# Designing an antibody Fv against a fervidolysin-like prodomain

The target is a fervidolysin-like N-terminal prodomain domain-containing protein from the Cyanobacteriota/Melainabacteria group.

Target sequence: MPDSPQHVPNQILLMIKSATSDQEAAAAIAKCGGVIIKQNSNGRLRSVLIEAKDVESTIEQLKLSNCFDAIQPNYISKIPE

Starting Fv, with each chain numbered sequentially: VH: EVQLQQSGAELVRAGSSVKMSCKASGYTFTDHIMNWVKQRPGQGLEWIGYIFTNNGGAKYNEKFKGKTTLTVDKSSSTAYMQLRSLTSEDSAVYFCARVVKDDDGNIKEYWGQGTTLTVSS VL: DISMTQGTSSLSARLGDRVTISCRASQDIYGILNWYQQKPDGTVSLLIYYADKLESGVPSRFSGSGSGTDYSLTISTLEQEDIATYFCQQALIVPFTFGGGTKLEIK

Here is the predicted structure of the unmutated complex.
């Protein structure tokens, strides 16, 4: 059984707060050096997948922005932590 | 001073492969993302992909995903791009570019001088 | 993919003119937009990031503006060294995409 964490390197999943505008979310991601690689199809930034050079430090910066309901590495397996 | 020095011009036959280089100096190679950009003669710029210089993970524009392989050699501070199954459509200037972002969000971007590739039939 | 359209591929202006180059994105890019200059010798450099922020060392006669899908690069007083091709690029989501470029010439 593989040890944790098993995730795609450099990738972070984000769930944007309903009260956070798309502009605010995009700015928060850009400020920490994140690059959006996938977003929901309806043109709103509600759930996005980003890449960043350092997952742990980027997660900490994103938490400080207060724009996101969920911030987590993009896990390869579905085994819960 | 930060510099990106790219390898020299290449003239190659269609169907072959080529590997070009981008050597970085003046900053820590492993802390940054290296982008690659294509420019066909008389045409605009097209993003090929980027590579994380710390772990070699690469993201490709889907248009180039079967054509291009990006790699890094940390010991020589050099990024590489290999193109395979060359056709006349691959004749272009290829640039490497590096974005450096400070804690305040200020961006400094460095570009190599470009490598000209000519594919002959 | 987000397409970027520069409606003018070539533009002629006189020294000292105010020049504006426009760029349109196929969807909202939230100001995550770069402008690049390519000199006639092929050298490419960043001018503007985040739609309106100048990279260090870029002359103050350059400015950027816009939001949503519509963006502009302005040169307040055209100088000889500004002969170049100018590209916009969205940096919001991969694949990063460039406009087709606007070649600026002095008449």
């Amino acid at each position: 059984m593989p040890d944790s964490p098993q995730h795609v390197p450099n990738q972070i999943l984000l769930m944007i707060k309903s009260a956070t505008s798309d502009q605010e979310a995009a700015a928060a991601i850009a400020k920490c050096g994140g690059v959006i690689i996938k977003q929901n199809s309806n043109g709103r930034l509600r759930s996005v997948l980003i890449e960043a050079k350092d997952v742990e430090s980027t997660i900490e910066q994103l938490k400080l922005s207060n724009c996101f309901d969920a911030i987590q590495p993009n896990y390869i397996s579905k085994i819960p932590e | 001073e930060v510099q990106l020095q790219q390898s020299g011009a290449e003239l190659v036959r269609a169907g072959s492969s080529v590997k070009m280089s981008c050597k970085a100096s003046g900053y820590t190679f492993t802390d940054h993302i290296m982008n690659w950009v294509k420019q066909r003669p008389g045409q605009g710029l097209e993003w090929i992909g980027y590579i994380f210089t710390n772990n070699g993970g690469a993201k490709y524009n889907e248009k180039f995903k079967g054509k291009t392989t990006l790699t890094v050699d940390k010991s020589s501070s050099t990024a590489y791009m290999q193109l395979r199954s060359l056709t006349s459509e691959d004749s272009a200037v290829y640039f490497c570019a590096r974005v450096v972002k400070d804690d305040d969000g200020n961006i400094k971007e460095y570009w190599g001088q470009g490598t000209t590739l000519t594919v002959s039939s | 993919d987000i397409s970027m359209t520069q409606g003018t591929s070539s533009l002629s202006a006189r020294l000292g003119d105010r020049v504006t180059i426009s760029c349109r994105a196929s969807q909202d890019i939230y100001g995550i937009l770069n402008w690049y200059q390519q000199k006639p010798d092929g050298t490419v450099s960043l001018l503007i990031y985040y739609a309106d922020k100048l990279e260090s060392g870029v002359p103050s006669r350059f400015s950027g503006s816009g939001s949503g899908t519509d963006y502009s690069l302005t040169i307040s007083t055209l100088e000889q060294e500004d002969i170049a091709t100018y590209f916009c690029q969205q940096a919001l989501i991969v694949p990063f995409t460039f406009g087709g470029g606007t070649k600026l010439e002095i008449k």

All structures and effects on binding are computed predictions, not measurements.

## Step 1: light L92Y + F96L

Light L92Y + F96L ranks far lower than the starting design, which remains the reference. In CDR-L3, L92 lies against target I36 and forms a backbone hydrogen bond with it, while F96 touches target V35. The variant cannot be placed reliably, so contacts do not explain the loss.

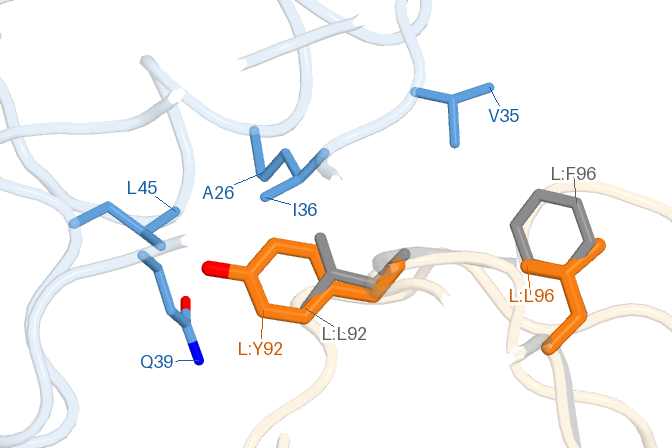
Light L92Y + F96L overlaid on the earlier pose near target V35, I36 and Q39, with old side chains gray, new ones orange and target residues blue. Throughout, dashed lines are the polar contacts of just the one model drawn; the text follows the consensus of the predictions, so the two can differ.

## Step 2: heavy I33R + K101H

Heavy I33R + K101H comes out far ahead in the prediction and becomes the reference. In CDR-H1, I33 has no stable contact, whereas arginine, a long hydrogen-bond donor, reaches the backbone of target G33. In CDR-H3, histidine rests against that same glycine, replacing the lysine's bonds to the backbone of target A30 and K31. Engaging this loop may explain the gain, though neither mutation can be credited alone.

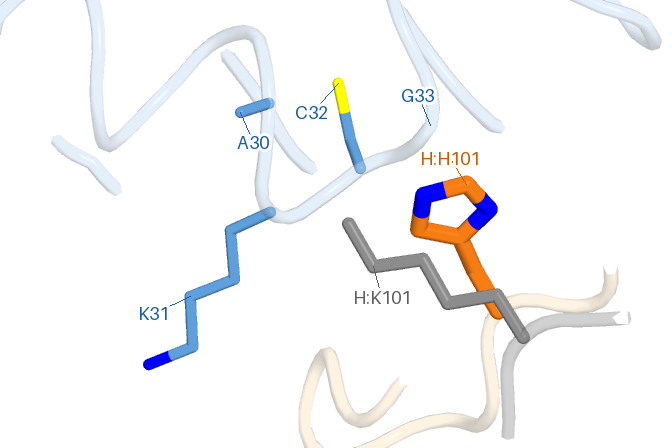
Heavy K101H beside target A30, K31 and G33.

## Step 3: heavy G105P

Heavy G105P is predicted to be severely damaging and is discarded. The glycine only grazes target K31, and proline makes no lasting contact. So small a change in contacts explains little, but proline's ring may restrict the shape of CDR-H3.

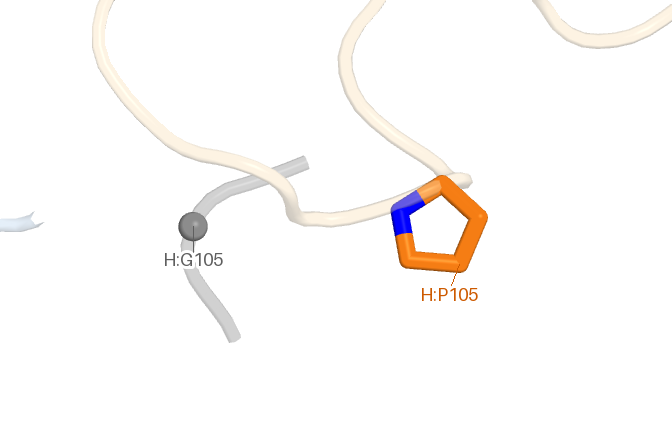
Heavy G105P, with the old binder overlaid on the new pose and no target residue close enough to draw.

## Step 4: heavy R33H + F52L

Heavy R33H + F52L is far inferior by the score, and the reference stands. In the reference, R33 bonds to the backbone of target G33, and the F52 ring in CDR-H2 lies against target N10, E51, A52 and K53. No dependable pose emerges for the variant. Histidine's shorter reach, leucine's smaller surface or both could be responsible.

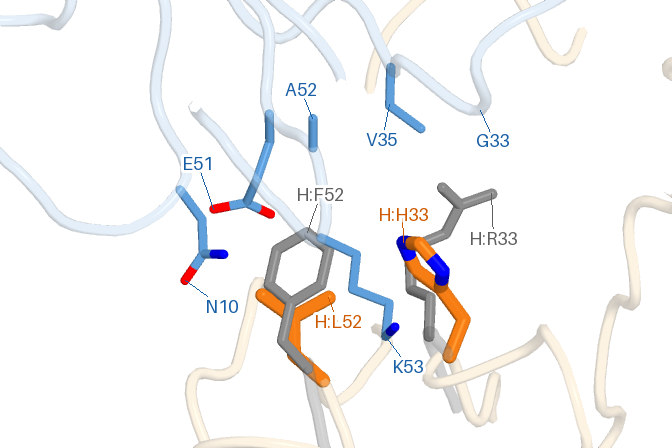
Heavy R33H + F52L near target N10, G33, E51, A52 and K53.

## Step 5: light Y30F + V94I

Light Y30F + V94I is predicted to be neutral and is not kept. Phenylalanine in CDR-L1 loses the tyrosine's hydrogen bonds to target D22 and G43 and its contact with A26, but still covers D22, Q23 and L45. Light I94 preserves valine's backbone bond to target I36 and contact with I37. The tyrosine hydroxyl seems dispensable, although new heavy-chain contacts with target A30 and V35 may compensate.

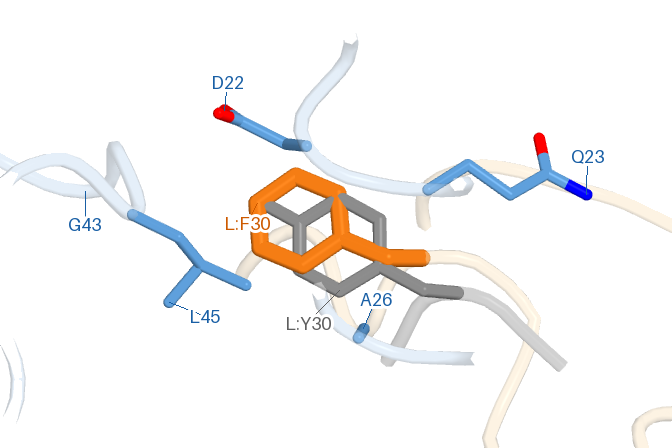
Light Y30F near target D22, Q23, A26, G43 and L45.

## Step 6: light F96L

On its own, light F96L is predicted to be beneficial, giving a new reference. Leucine makes less contact with target V35 than phenylalanine does, while light Y50 in CDR-L2 gains contact with target K31. The smaller side chain may let the Fv settle differently. Despite its part in step 1, this mutation helps in the present background.

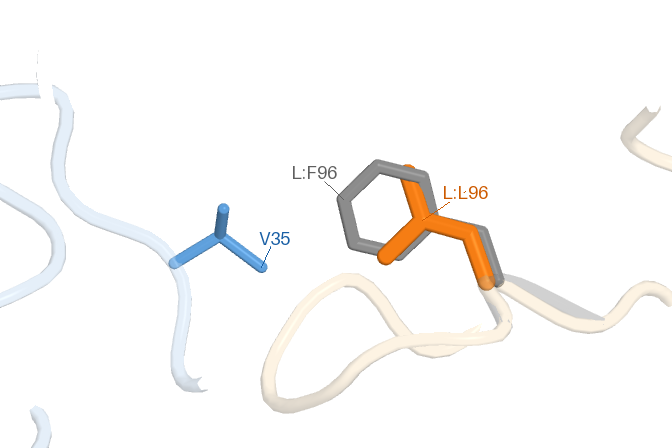
Light F96L beside target V35.

## Step 7: heavy D31Q

With heavy D31Q the ranking hardly moves, so aspartate stays. Both side chains merely brush target K53 from CDR-H1. An acid near a lysine looks attractive, but this marginal pairing apparently contributes little.

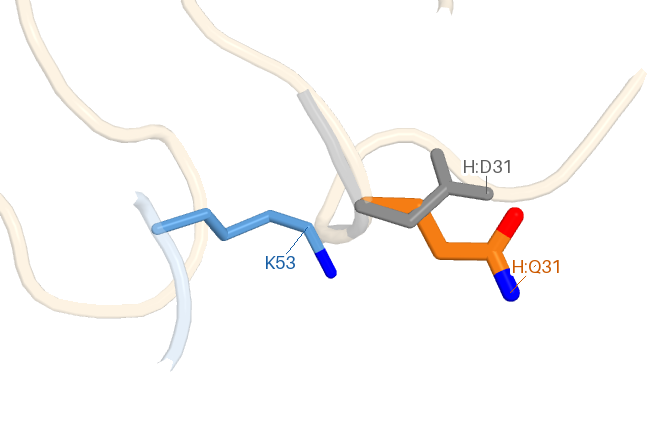
Heavy D31Q beside target K53.

## Step 8: heavy F52W + light Y30F

Heavy F52W + light Y30F is predicted to be tolerated, without displacing the reference. Tryptophan covers the same target patch as phenylalanine and adds a hydrogen bond to target E51. Light F30 again loses the bond to target D22 while staying against the helix. Either both aromatic swaps matter little or their effects cancel.

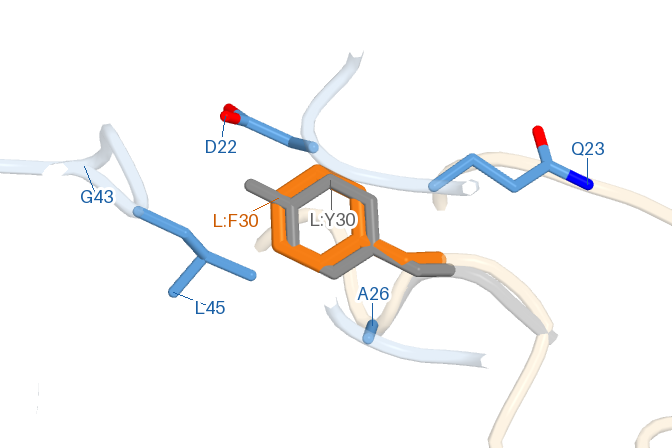
Light Y30F near target D22, Q23, A26 and L45.

## Step 9: heavy G105K + light L96I

Heavy G105K + light L96I ranks lower and is dropped. Lysine finds no stable partner, and isoleucine skims target V35 much as leucine does. Elsewhere, heavy H101 loses contact with target G33, and light Y50 with target K31. Together with step 3, this suggests that CDR-H3 prefers glycine here, though the branched isoleucine may share the blame.

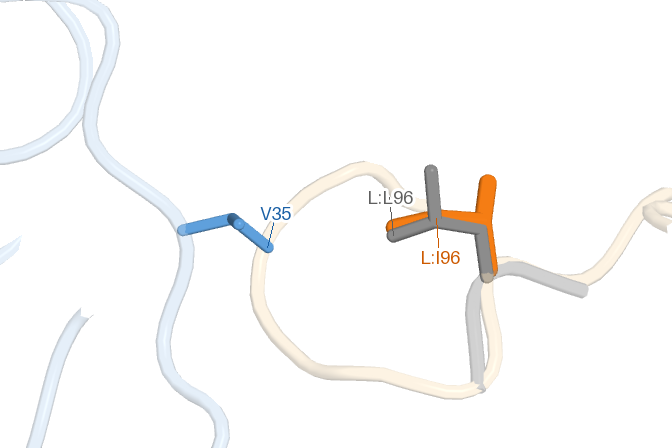
Light L96I beside target V35.

## Step 10: heavy G57S + light Y50F

Heavy G57S + light Y50F comes out level, leaving the reference unchanged. Serine in CDR-H2, like glycine, scarcely reaches target N10. Light F50 cannot make tyrosine's bond to the backbone of target A30, yet still lies against A30 and K31. Here too, the ring seems to matter more than its hydroxyl.

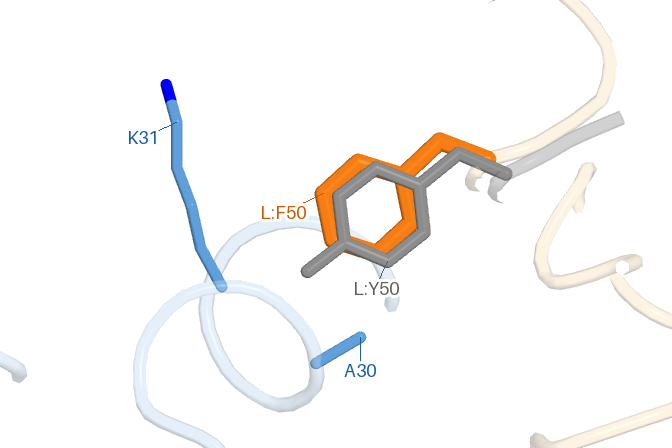
Light Y50F against target A30 and K31.

## Step 11: light V94F

Light V94F falls behind in the prediction and is set aside. The backbone bond to target I36 and contact with I37 survive. However, heavy K59 loses its salt bridge to target E51, heavy N54 its bond to target K53, and light I93 its contact with target Q39. Since isoleucine is tolerated here, the bulkier ring may be displacing its neighbors.

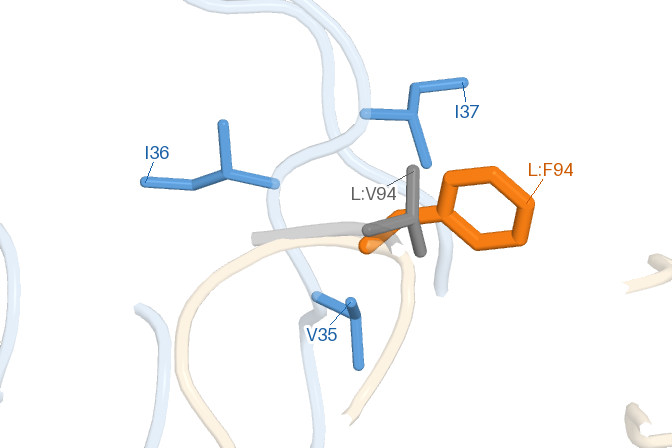
Light V94F along target V35, I36 and I37.

## Step 12: heavy G57N + light L92Y

Heavy G57N + light L92Y is superior by the score and becomes the reference. Asparagine's amide hydrogen-bonds to target N10, which neither glycine nor serine achieves. Light Y92 gives up the backbone bond to target I36, but spans A26, I36 and Q39 and hydrogen-bonds to Q39. Either mutation could drive the gain. Both light mutations from step 1 are now present, so their effect appears to depend on the heavy chain.

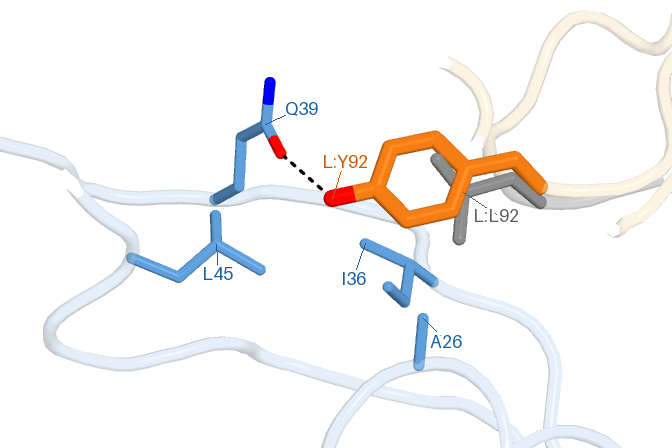
Light L92Y among target A26, I36 and Q39.

## Step 13: heavy D104K + light V94A

Heavy D104K + light V94A ranks about the same and is not adopted. Neither charge at heavy 104 in CDR-H3 makes lasting contact with the target. Light A94 retains the backbone bond to target I36 and contact with I37, so a small side chain seems sufficient. Heavy K59 loses its salt bridge to target E51 at no evident cost.

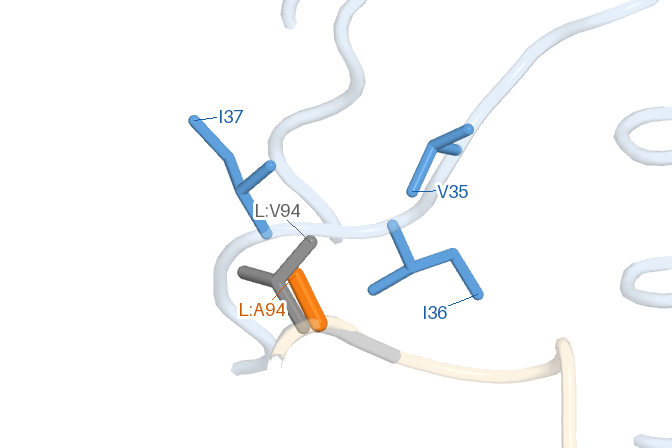
Light V94A along target V35, I36 and I37.

## Step 14: heavy F52L + light Y30K

Heavy F52L + light Y30K is predicted to be strongly deleterious, so the reference holds. Leucine keeps target N10 but loses E51, A52 and K53. Lysine forms a salt bridge with target D22 but loses Q23. Both variants carrying heavy F52L fare very poorly, which suggests a need for a ring there, although neither isolates the mutation.

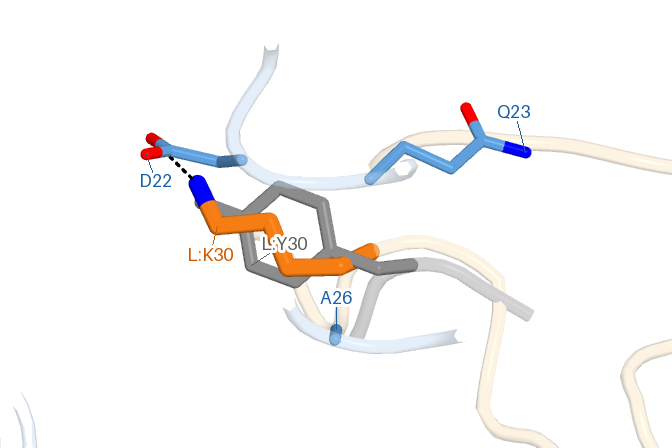
Light Y30K near target D22, Q23 and A26.

## Step 15: heavy Y50R + light Y30S

Heavy Y50R + light Y30S is inferior by the score and is not carried forward. In CDR-H2, tyrosine touches target V35 and hydrogen-bonds to E51, while arginine abandons V35 and forms a salt bridge with E51. Heavy R33 also pairs with that glutamate, and heavy K59 lets go. Light S30 keeps only target Q23, losing D22 and A26. The new charge pairs apparently cannot replace the lost aromatic surface.

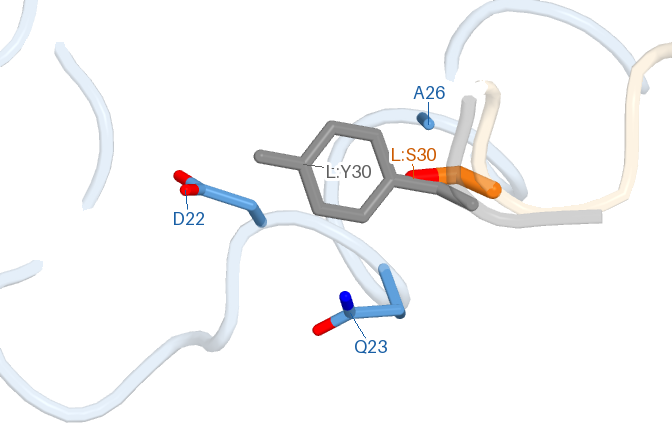
Light Y30S near target D22, Q23 and A26.

## Step 16: heavy Y50N + light Y50L

Heavy Y50N + light Y50L comes out far behind in the prediction and is discarded. In the reference, the heavy tyrosine spans target V35 and E51, and the light one rests on target A30 and bonds to the helix backbone. The variant has no reliable pose, so losing these rings is only a plausible cause.

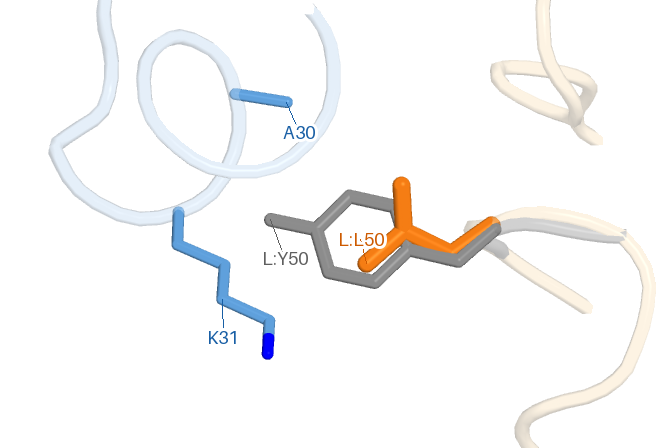
Light Y50L overlaid on the earlier pose near target A30 and K31.

## Step 17: light I32E + I93G

Light I32E + I93G ranks far lower, and the reference is retained. I32 in CDR-L1 covers target A26 and A30, while I93 in CDR-L3 meets target I36 and Q39. This variant also cannot be placed with confidence. Glutamate may suit the nonpolar helix face poorly, and glycine leaves no side chain to meet the strand.

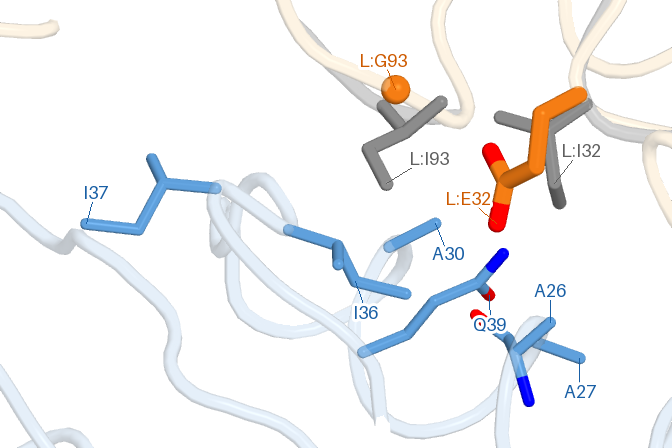
Light I32E + I93G overlaid on the earlier pose near target A26, A30, I36 and Q39.

## The final design

The best design is the reference from step 12, carrying heavy I33R + G57N + K101H and light L92Y + F96L. It ranks far higher than the start, and its interface is predicted with confidence.

Final sequence: VH: EVQLQQSGAELVRAGSSVKMSCKASGYTFTDHRMNWVKQRPGQGLEWIGYIFTNNGNAKYNEKFKGKTTLTVDKSSSTAYMQLRSLTSEDSAVYFCARVVHDDDGNIKEYWGQGTTLTVSS VL: DISMTQGTSSLSARLGDRVTISCRASQDIYGILNWYQQKPDGTVSLLIYYADKLESGVPSRFSGSGSGTDYSLTISTLEQEDIATYFCQQAYIVPLTFGGGTKLEIK

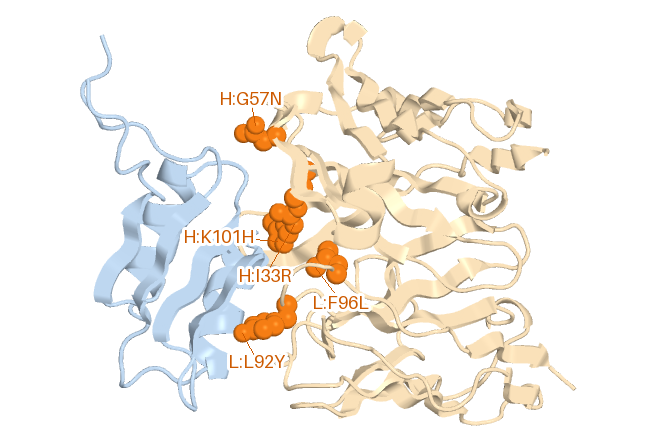
The final complex, with the target pale blue, the binder pale orange and side chains that differ from the start as orange spheres.

## What this target wants

Along the target helix from D22 to K31, the predictions favor aromatic rings at light 30 and 50, with optional hydroxyls, and nonpolar I32 on the light chain. Along the target strand from V35 to Q39, they favor light Y92 and I93, a small or aliphatic residue at light 94, whose backbone bonds to target I36, and leucine at light 96.

Around target E51 to K53, the preferred designs have tyrosine at heavy 50 and phenylalanine or tryptophan at heavy 52. Heavy N55 and N57 offer amides to target N10, while heavy R33 and H101 engage target G33.

The predictions argue against trading interface rings for smaller or charged side chains, even to gain a salt bridge. They also disfavor phenylalanine at light 94, replacing heavy G105, and removing the isoleucines at light 32 and 93 together. Most of these preferences come from paired mutations, and a pair that ranks poorly in one background can belong to the best design in another.